Side-chain swaps in a nanobody modelled against an HD domain protein

The starting design is a nanobody (VHH) of 120 residues, and it sits against a largely helical face of an HD domain-containing protein from the Terrabacteria group.

The target sequence, which may be one domain of the protein: MKIPLLEFPLTGRTFDAFKLAREAHRGQVDRAGDPYILHPVYVANLAYRLTKDQADWENYVCAALLHDTVEDTKITLEDLEKSFPKEVTEAVRLLTHSPGKSYLDYVRSIRKSGNSVALMVKFCDLIHNSNLSRLPKVTAGDRKRVEKYKKAKAILAGEM

The starting nanobody: EVQLVESGGGLVQPGGSLRLSCTTSTSLFSLVFMGWYRQAPGKQRELVASILNFGITLYADSMKGRFTISRDNARNTVFLEMNNLTTEDTAVYYCNAIRIDSDLEAYDYWGQGTQVTVSS

Here is the predicted structure of the unmutated complex.
């Protein structure tokens, strides 16, 4: 089983975020068959590398670690609000795709929010999710998802 | 493999302005991050401003309002416009870029730097 490599400092908050995300995603796997926790860890590592010189870098890393917890696990926003500041929980709220909203409209809502944490995390998320080379077998469904992600990146960039 | 060439440094009086340029050997769309750092004598290199390939800019708190980062994708060039300069802005200014390869590995590239000197 692959073990996540953390490339950001462990503070009280980033340790709590990692621990919560690891437990919440326990037993989940990605499309490559790897432990799902490797995805939020990649997103957080990239977010850290892009924000490490900002005073509020912890908010970016925590939001990255937690960004799928409400969407894909039993964790609620109320659960997160007990342990994380509003800057983190508001970003996770924006990053959580509501039923009944198209994926691209969800991405547009993130762009319109002007929330730097949510925008950064979604950008890093799309970089990871758009990469086909880590899949052992590329299906037509995988290619269709990547085309959706290309449109999402264009929406974030203001090109659509 | 990515080359970065800074220009636009020089000597300027306090209150003056300079525009730094960083031209890359590759498309700016292939670079997820472009940043300007500076290093004054005896100090650690510090971030001044950065821009992501979808246009989000981030500034060091001390630089807000005086410095503007921008890019020209057609010319593969990132700019730093510096206004109302003081002697505290004297430093070597470095361009930095991050590329992510097909294996999702991130690589940093640095220019050689351009000197900015603010002096009466």
């Amino acid at each position: 089983m692959k073990i996540p490599l953390l490339e950001f400092p462990l503070t009280g908050r980033t340790f709590d975020a990692f621990k919560l995300a690891r437990e919440a995603h326990r037993g989940q796997v990605d499309r490559a068959g790897d432990p799902y926790i490797l995805h939020p860890v990649y997103v957080a590592n990239l977010a850290y590398r892009l924000t490490k010189d900002q005073a509020d870098w912890e908010n970016y890393v925590c939001a990255a670690l937690l960004h799928d917890t409400v969407e894909d696990t039993k964790i609620t926003l109320e659960d997160l609000e007990k342990s994380f500041p509003k800057e983190v929980t508001e970003a996770v709220r924006l990053l959580t795709h509501s039923p009944g909203k198209s994926y691209l409209d969800y991405v547009r809502s993130i762009r319109k929010s002007g929330n730097s944490v949510a925008l950064m995390v979604k950008f890093c998320d799309l970089i990871h999710n758009s990469n086909l080379s880590r899949l052992p077998k590329v299906t037509a469904g995988d290619r269709k998802r990547v085309e959706k992600y290309k449109k999402a990146k264009a929406i974030l960039a203001g090109e659509m | 493999e990515v080359q970065l060439v800074e220009s636009g440094g020089g000597l300027v009086q306090p209150g003056g302005s300079l525009r730094l340029s960083c031209t890359t050997s590759t498309s700016l769309f292939s670079l997820v991050f472009m940043g300007w750092y500076r290093q004054a004598p005896g100090k650690q290199r510090e971030l001044v401003a950065s821009i992501l390939n979808f246009g989000i800019t981030l500034y060091a708190d001390s630089m807000k309002g005086r410095f503007t980062i921008s890019r020209d994708n057609a010319r593969n060039t990132v700019f730093l416009e510096m206004n109302n300069l003081t002697t505290e802005d004297t430093a070597v200014y470095y361009c930095n870029a991050i590329r992510i390869d097909s294996d999702l590995e991130a690589y940093d590239y640095w220019g050689q730097g351009t000197q900015v000197t603010v002096s009466s």

Numbering runs sequentially along each chain, with no antibody scheme. CDR1 and CDR2 cover a hydrophobic patch made of the target's L50, L119, M120, F123 and A157. CDR3 reaches across to the target's Y42, R49, I127, H128 and N131, while framework residues meet its loop at D53 and Q54.

The structures are computed, and every effect on binding is a judgment from how a prediction model rates the interface, not a measurement. Each mutant is compared with the parent, the best design up to that point.

We begin with S102Q in CDR3, where the serine makes a backbone hydrogen bond to the target's N131. The mutant scores level with the parent and is not kept. Glutamine makes the same bond, as one might expect of a main-chain contact.

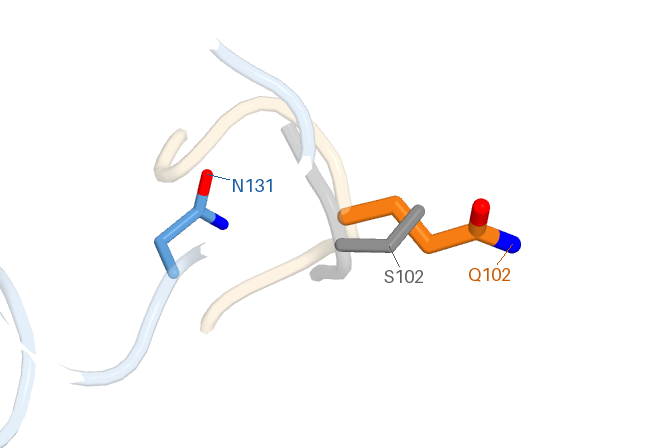
S102Q beside the target's N131, with the old side chain in gray, the new one in orange and target residues in blue, as in all the close-ups. In every panel, a dashed line is a polar contact in that particular model; only those that persist from model to model count as bonds in the text.

D108T, also in CDR3, replaces an aspartate that forms a salt bridge with the target's R49. Predicted binding is essentially unchanged, and the aspartate stays. Threonine only grazes R49, so the charge pair seems dispensable, at least with a small polar residue in its place.

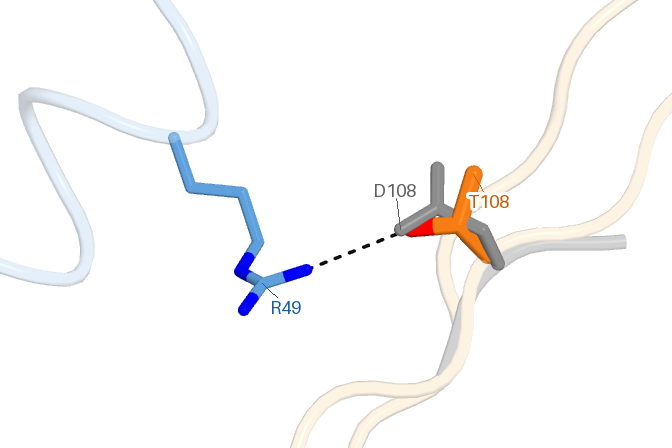
D108T with the target's R49.

In CDR1, F33Y adds a hydroxyl to a ring that rests against the target's L50. The prediction does not separate this mutant from the parent, which stands. Tyrosine lies against L50 too, and its hydroxyl finds no new partner.

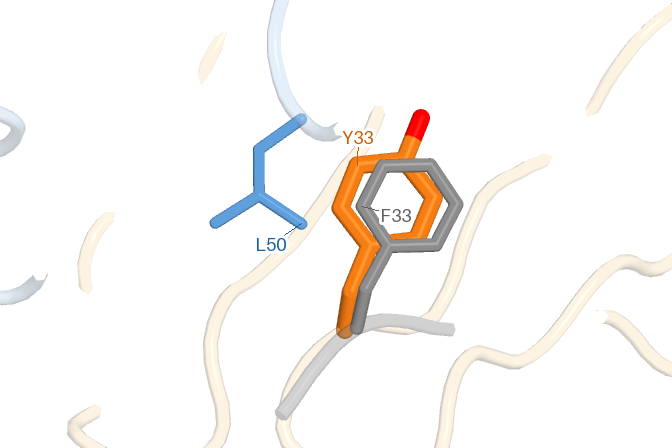
F33Y next to L50 of the target.

L52K changes a CDR2 leucine that lies against the target's M120. This is a far poorer predicted binder and is dropped. The model cannot place it reliably, so there are no contacts to read, but burying a charge in the hydrophobic patch is a likely cost.

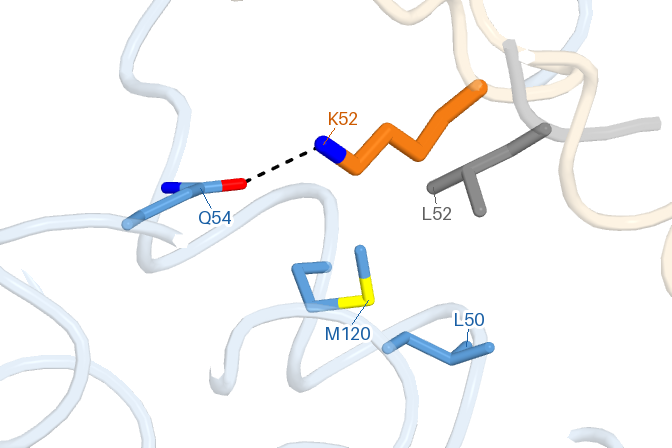
L52K among the target's L50, Q54 and M120.

V32A trims the CDR1 valine that touches the target's F123. The mutant scores far below the parent and is discarded. With no dependable model of the complex, I can only infer that valine's methyl groups fill space that alanine leaves empty.

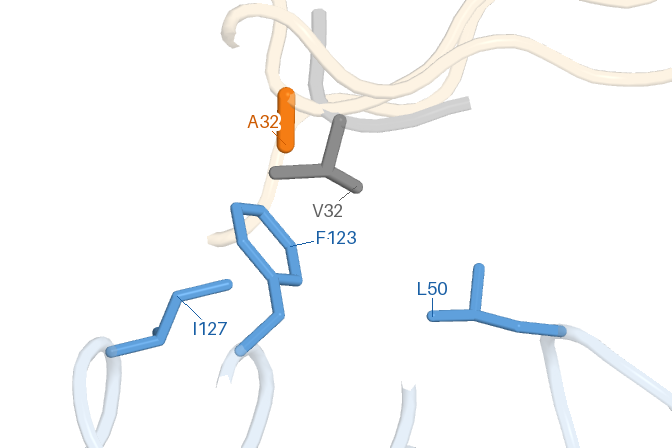
V32A with the target's L50, F123 and I127.

F54G removes a CDR2 ring that contacts the target's F123 and A157. It comes out about even, and the parent is retained. Glycine merely brushes the target's R111, F123, L156 and A157. Meanwhile the nanobody's V32 gains the target's I127 and its L52 gains F123, though its I100 loses I127. The ring may contribute little, or these shifts may compensate.

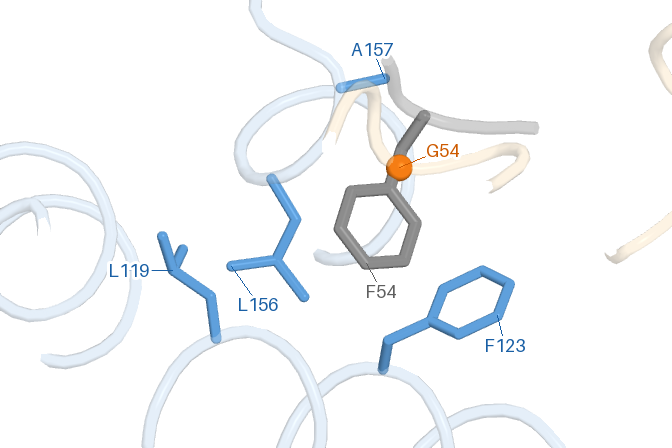
F54G with L119, F123, L156 and A157 of the target.

Back in CDR3, L104Q replaces a leucine nestled among the target's Y42, I127, H128 and N131. The swap is computed to be neutral and is not taken up. Glutamine hydrogen-bonds to Y42 and keeps H128 and N131 but loses I127, while the nanobody's I100 and S102 also lose their contacts. The new bond may offset those losses in this fairly polar corner.

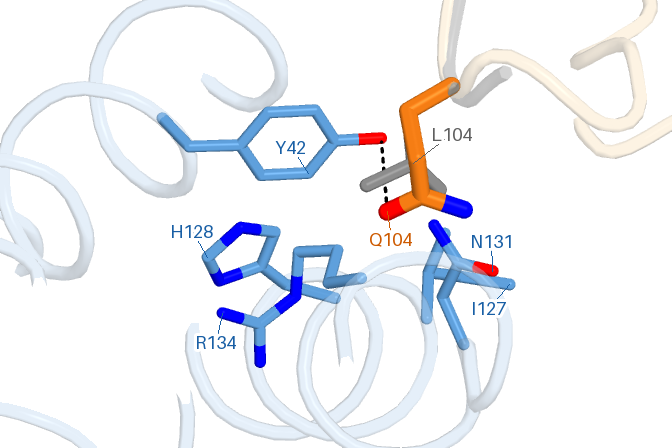
L104Q amid the target's Y42, I127, H128, N131 and R134.

D108L returns to the aspartate paired with the target's R49. This mutant comes out behind in the prediction and is set aside. Its placement is too uncertain to interpret. Since threonine was tolerated, the lost charge alone is an unlikely explanation; a larger, greasy side chain probably suits the arginine's surroundings badly.

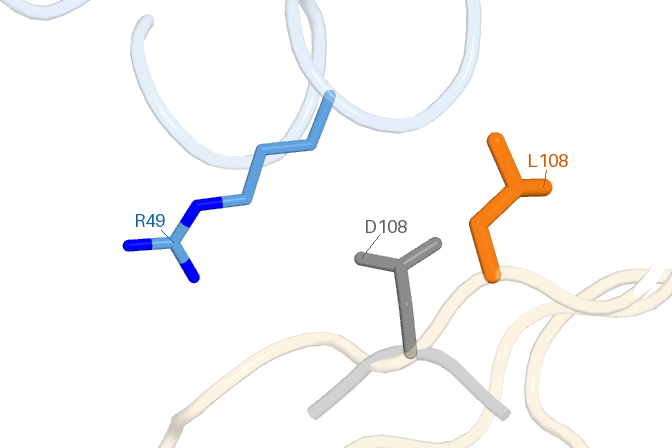
D108L alongside the target's R49.

L52I moves the branch point of the CDR2 leucine facing the target's M120. The two score alike, so leucine remains. Isoleucine holds M120 and also reaches the target's F123. Set beside lysine, this suggests that hydrophobic character matters more here than exact shape.

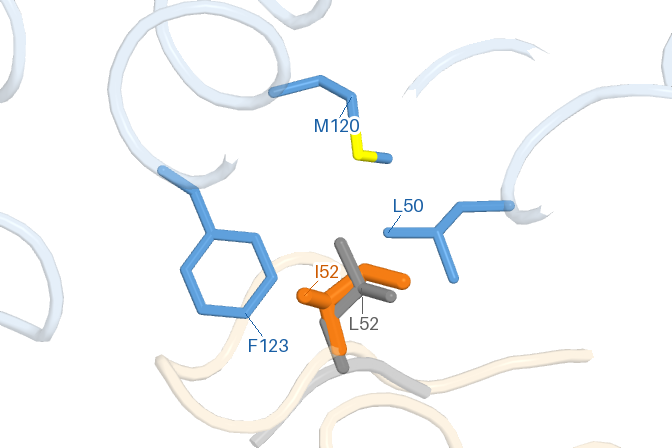
L52I with the target's L50, M120 and F123.

F54Y puts a hydroxyl on the ring that meets the target's F123 and A157. Predicted binding hardly moves, and the parent carries on. Tyrosine keeps both contacts and adds the target's K153. The nanobody's V32 and L52 gain contacts while its I56 and I100 lose theirs, apparently an even trade.

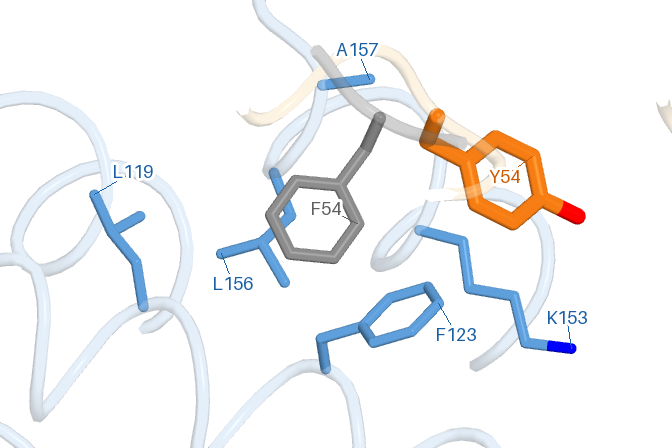
F54Y near the target's L119, F123, K153, L156 and A157.

V32T exchanges a methyl for a hydroxyl on the valine against the target's F123. The swap is computed to be strongly unfavorable and is rejected. Again no trustworthy arrangement emerges. Threonine has nearly valine's shape, so together with alanine it suggests a site needing both bulk and a nonpolar surface.

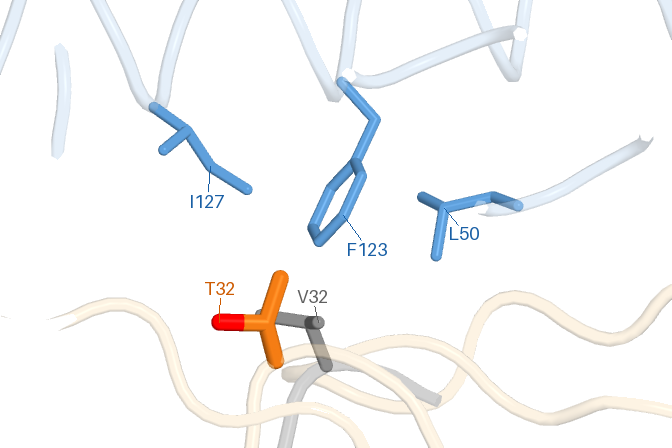
V32T facing L50, F123 and I127 of the target.

F33R puts arginine in place of the CDR1 phenylalanine on the target's L50. The mutant is a better predicted binder and becomes the parent. Arginine still lies along L50 and now hydrogen-bonds to its backbone. Probably the long aliphatic stem stands in for the ring while the guanidinium supplies a bond that neither aromatic residue made.

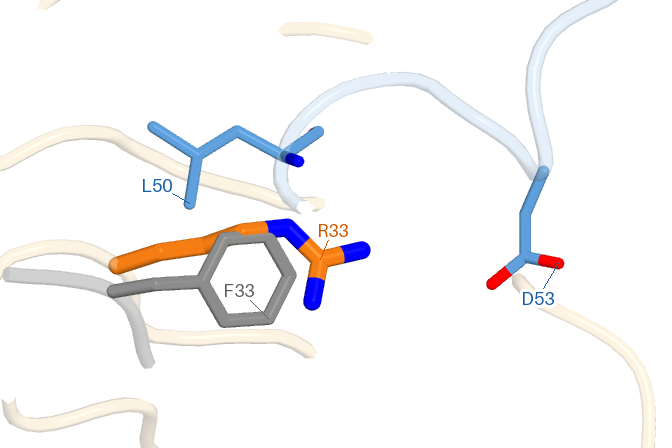
F33R with the target's L50 and D53.

On this background, I100N changes a CDR3 isoleucine that touches the target's L46 and I127. It falls far behind in the prediction, and isoleucine stays. Asparagine keeps L46 and hydrogen-bonds to the target's Y42, but I127 is lost, as is the bond from the nanobody's S102 to N131. Those two losses were tolerated in L104Q, so the likelier problem is a polar amide in a hydrophobic spot.

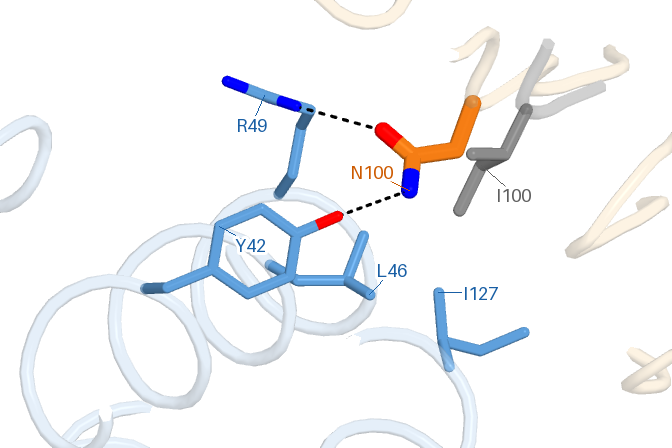
I100N among the target's Y42, L46, R49 and I127.

S102T adds a methyl to the serine with the backbone bond to the target's N131. It scores much like the parent and is not adopted. The backbone bond shifts to the target's S133, and again the side chain seems to matter little.

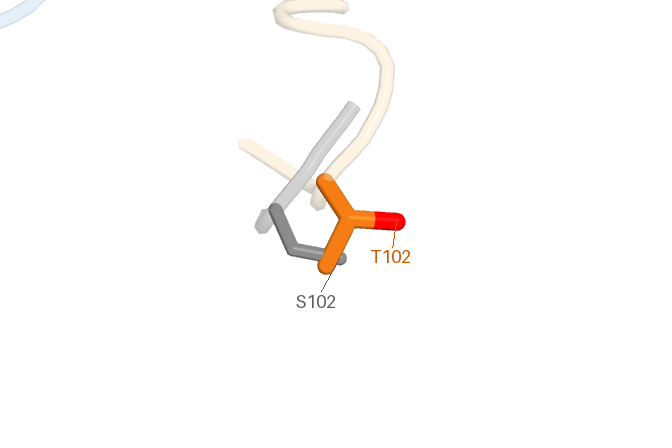
S102T, with no target residue near enough to be drawn.

F54I substitutes a branched aliphatic residue for the ring on the target's F123 and A157. This mutant scores far above the parent and takes its place, carrying R33 along. Isoleucine keeps both contacts and adds the target's L156. Elsewhere the nanobody's L47 reaches the target's Q54, and its L104 gains a backbone bond to Y42. A compact side chain may fill space that glycine leaves open and seat better than a ring, although glycine and tyrosine were tried before R33 was present.

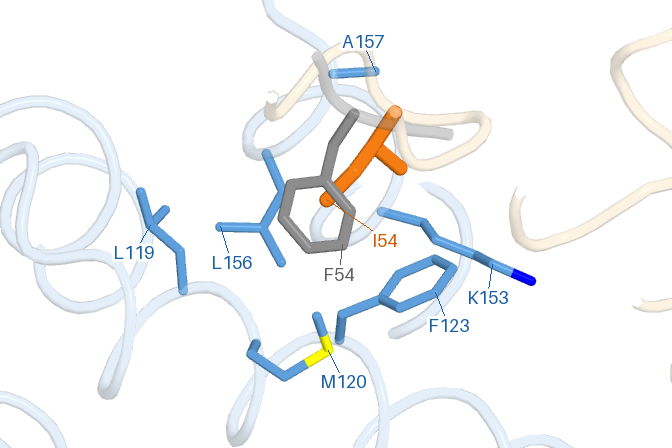
F54I with the target's L119, M120, F123, K153, L156 and A157.

L52F enlarges the CDR2 leucine, which now touches both M120 and F123 of the target. The swap is computed to make little difference, so the parent is unchanged. Phenylalanine keeps M120 and trades F123 for the target's L50, while the nanobody's I56 gains M120 and its N53 loses F123. The site appears to accept several hydrophobic shapes.

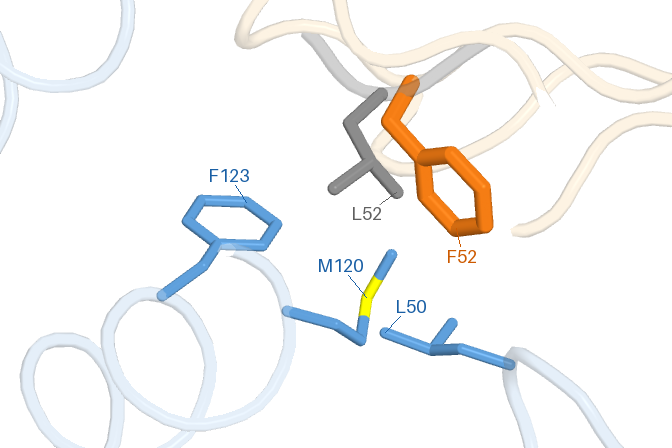
L52F beside L50, M120 and F123 of the target.

I56L alters a CDR2 isoleucine resting on the target's L119. It comes out ahead in the prediction and is kept. Leucine spans the target's S116, L119 and M120, and the nanobody's L58 gains the target's Y60. Branching one carbon further out probably lets the side chain cover more of this helix.

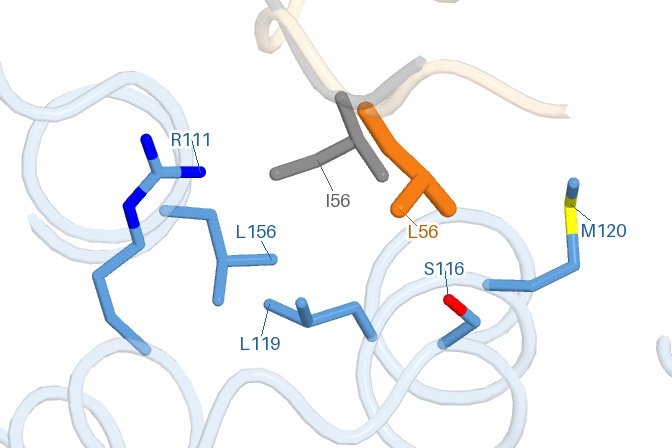
I56L with the target's R111, S116, L119, M120 and L156.

The best design overall is therefore F33R+F54I+I56L, a far better predicted binder than the start, with an interface modelled with confidence.

Its sequence: EVQLVESGGGLVQPGGSLRLSCTTSTSLFSLVRMGWYRQAPGKQRELVASILNIGLTLYADSMKGRFTISRDNARNTVFLEMNNLTTEDTAVYYCNAIRIDSDLEAYDYWGQGTQVTVSS

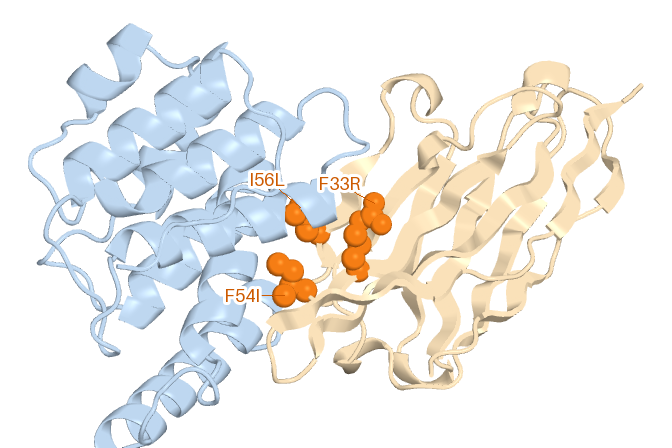
The whole final complex, with the target in pale blue, the nanobody in pale orange and the side chains that differ from the start as orange spheres.

For this target, the predictions favor aliphatic side chains on the hydrophobic helical face. On the nanobody that means valine at 32 against the target's F123, isoleucine at 100 against L46 and I127, isoleucine at 54 against F123, L156 and A157, and leucine at 56 along S116, L119 and M120. Position 52, over the target's M120, takes leucine, isoleucine or phenylalanine about equally.

At the edges, the predictions favor arginine at nanobody position 33, which both covers the target's L50 and bonds to its backbone. Positions 102 and 104 tolerate the polar swaps tried, and 108 does about as well with threonine as with the aspartate that pairs with the target's R49. What they argue against is shrinking position 32, putting a polar residue at 32 or 100, placing a positive charge at 52, or setting leucine at 108.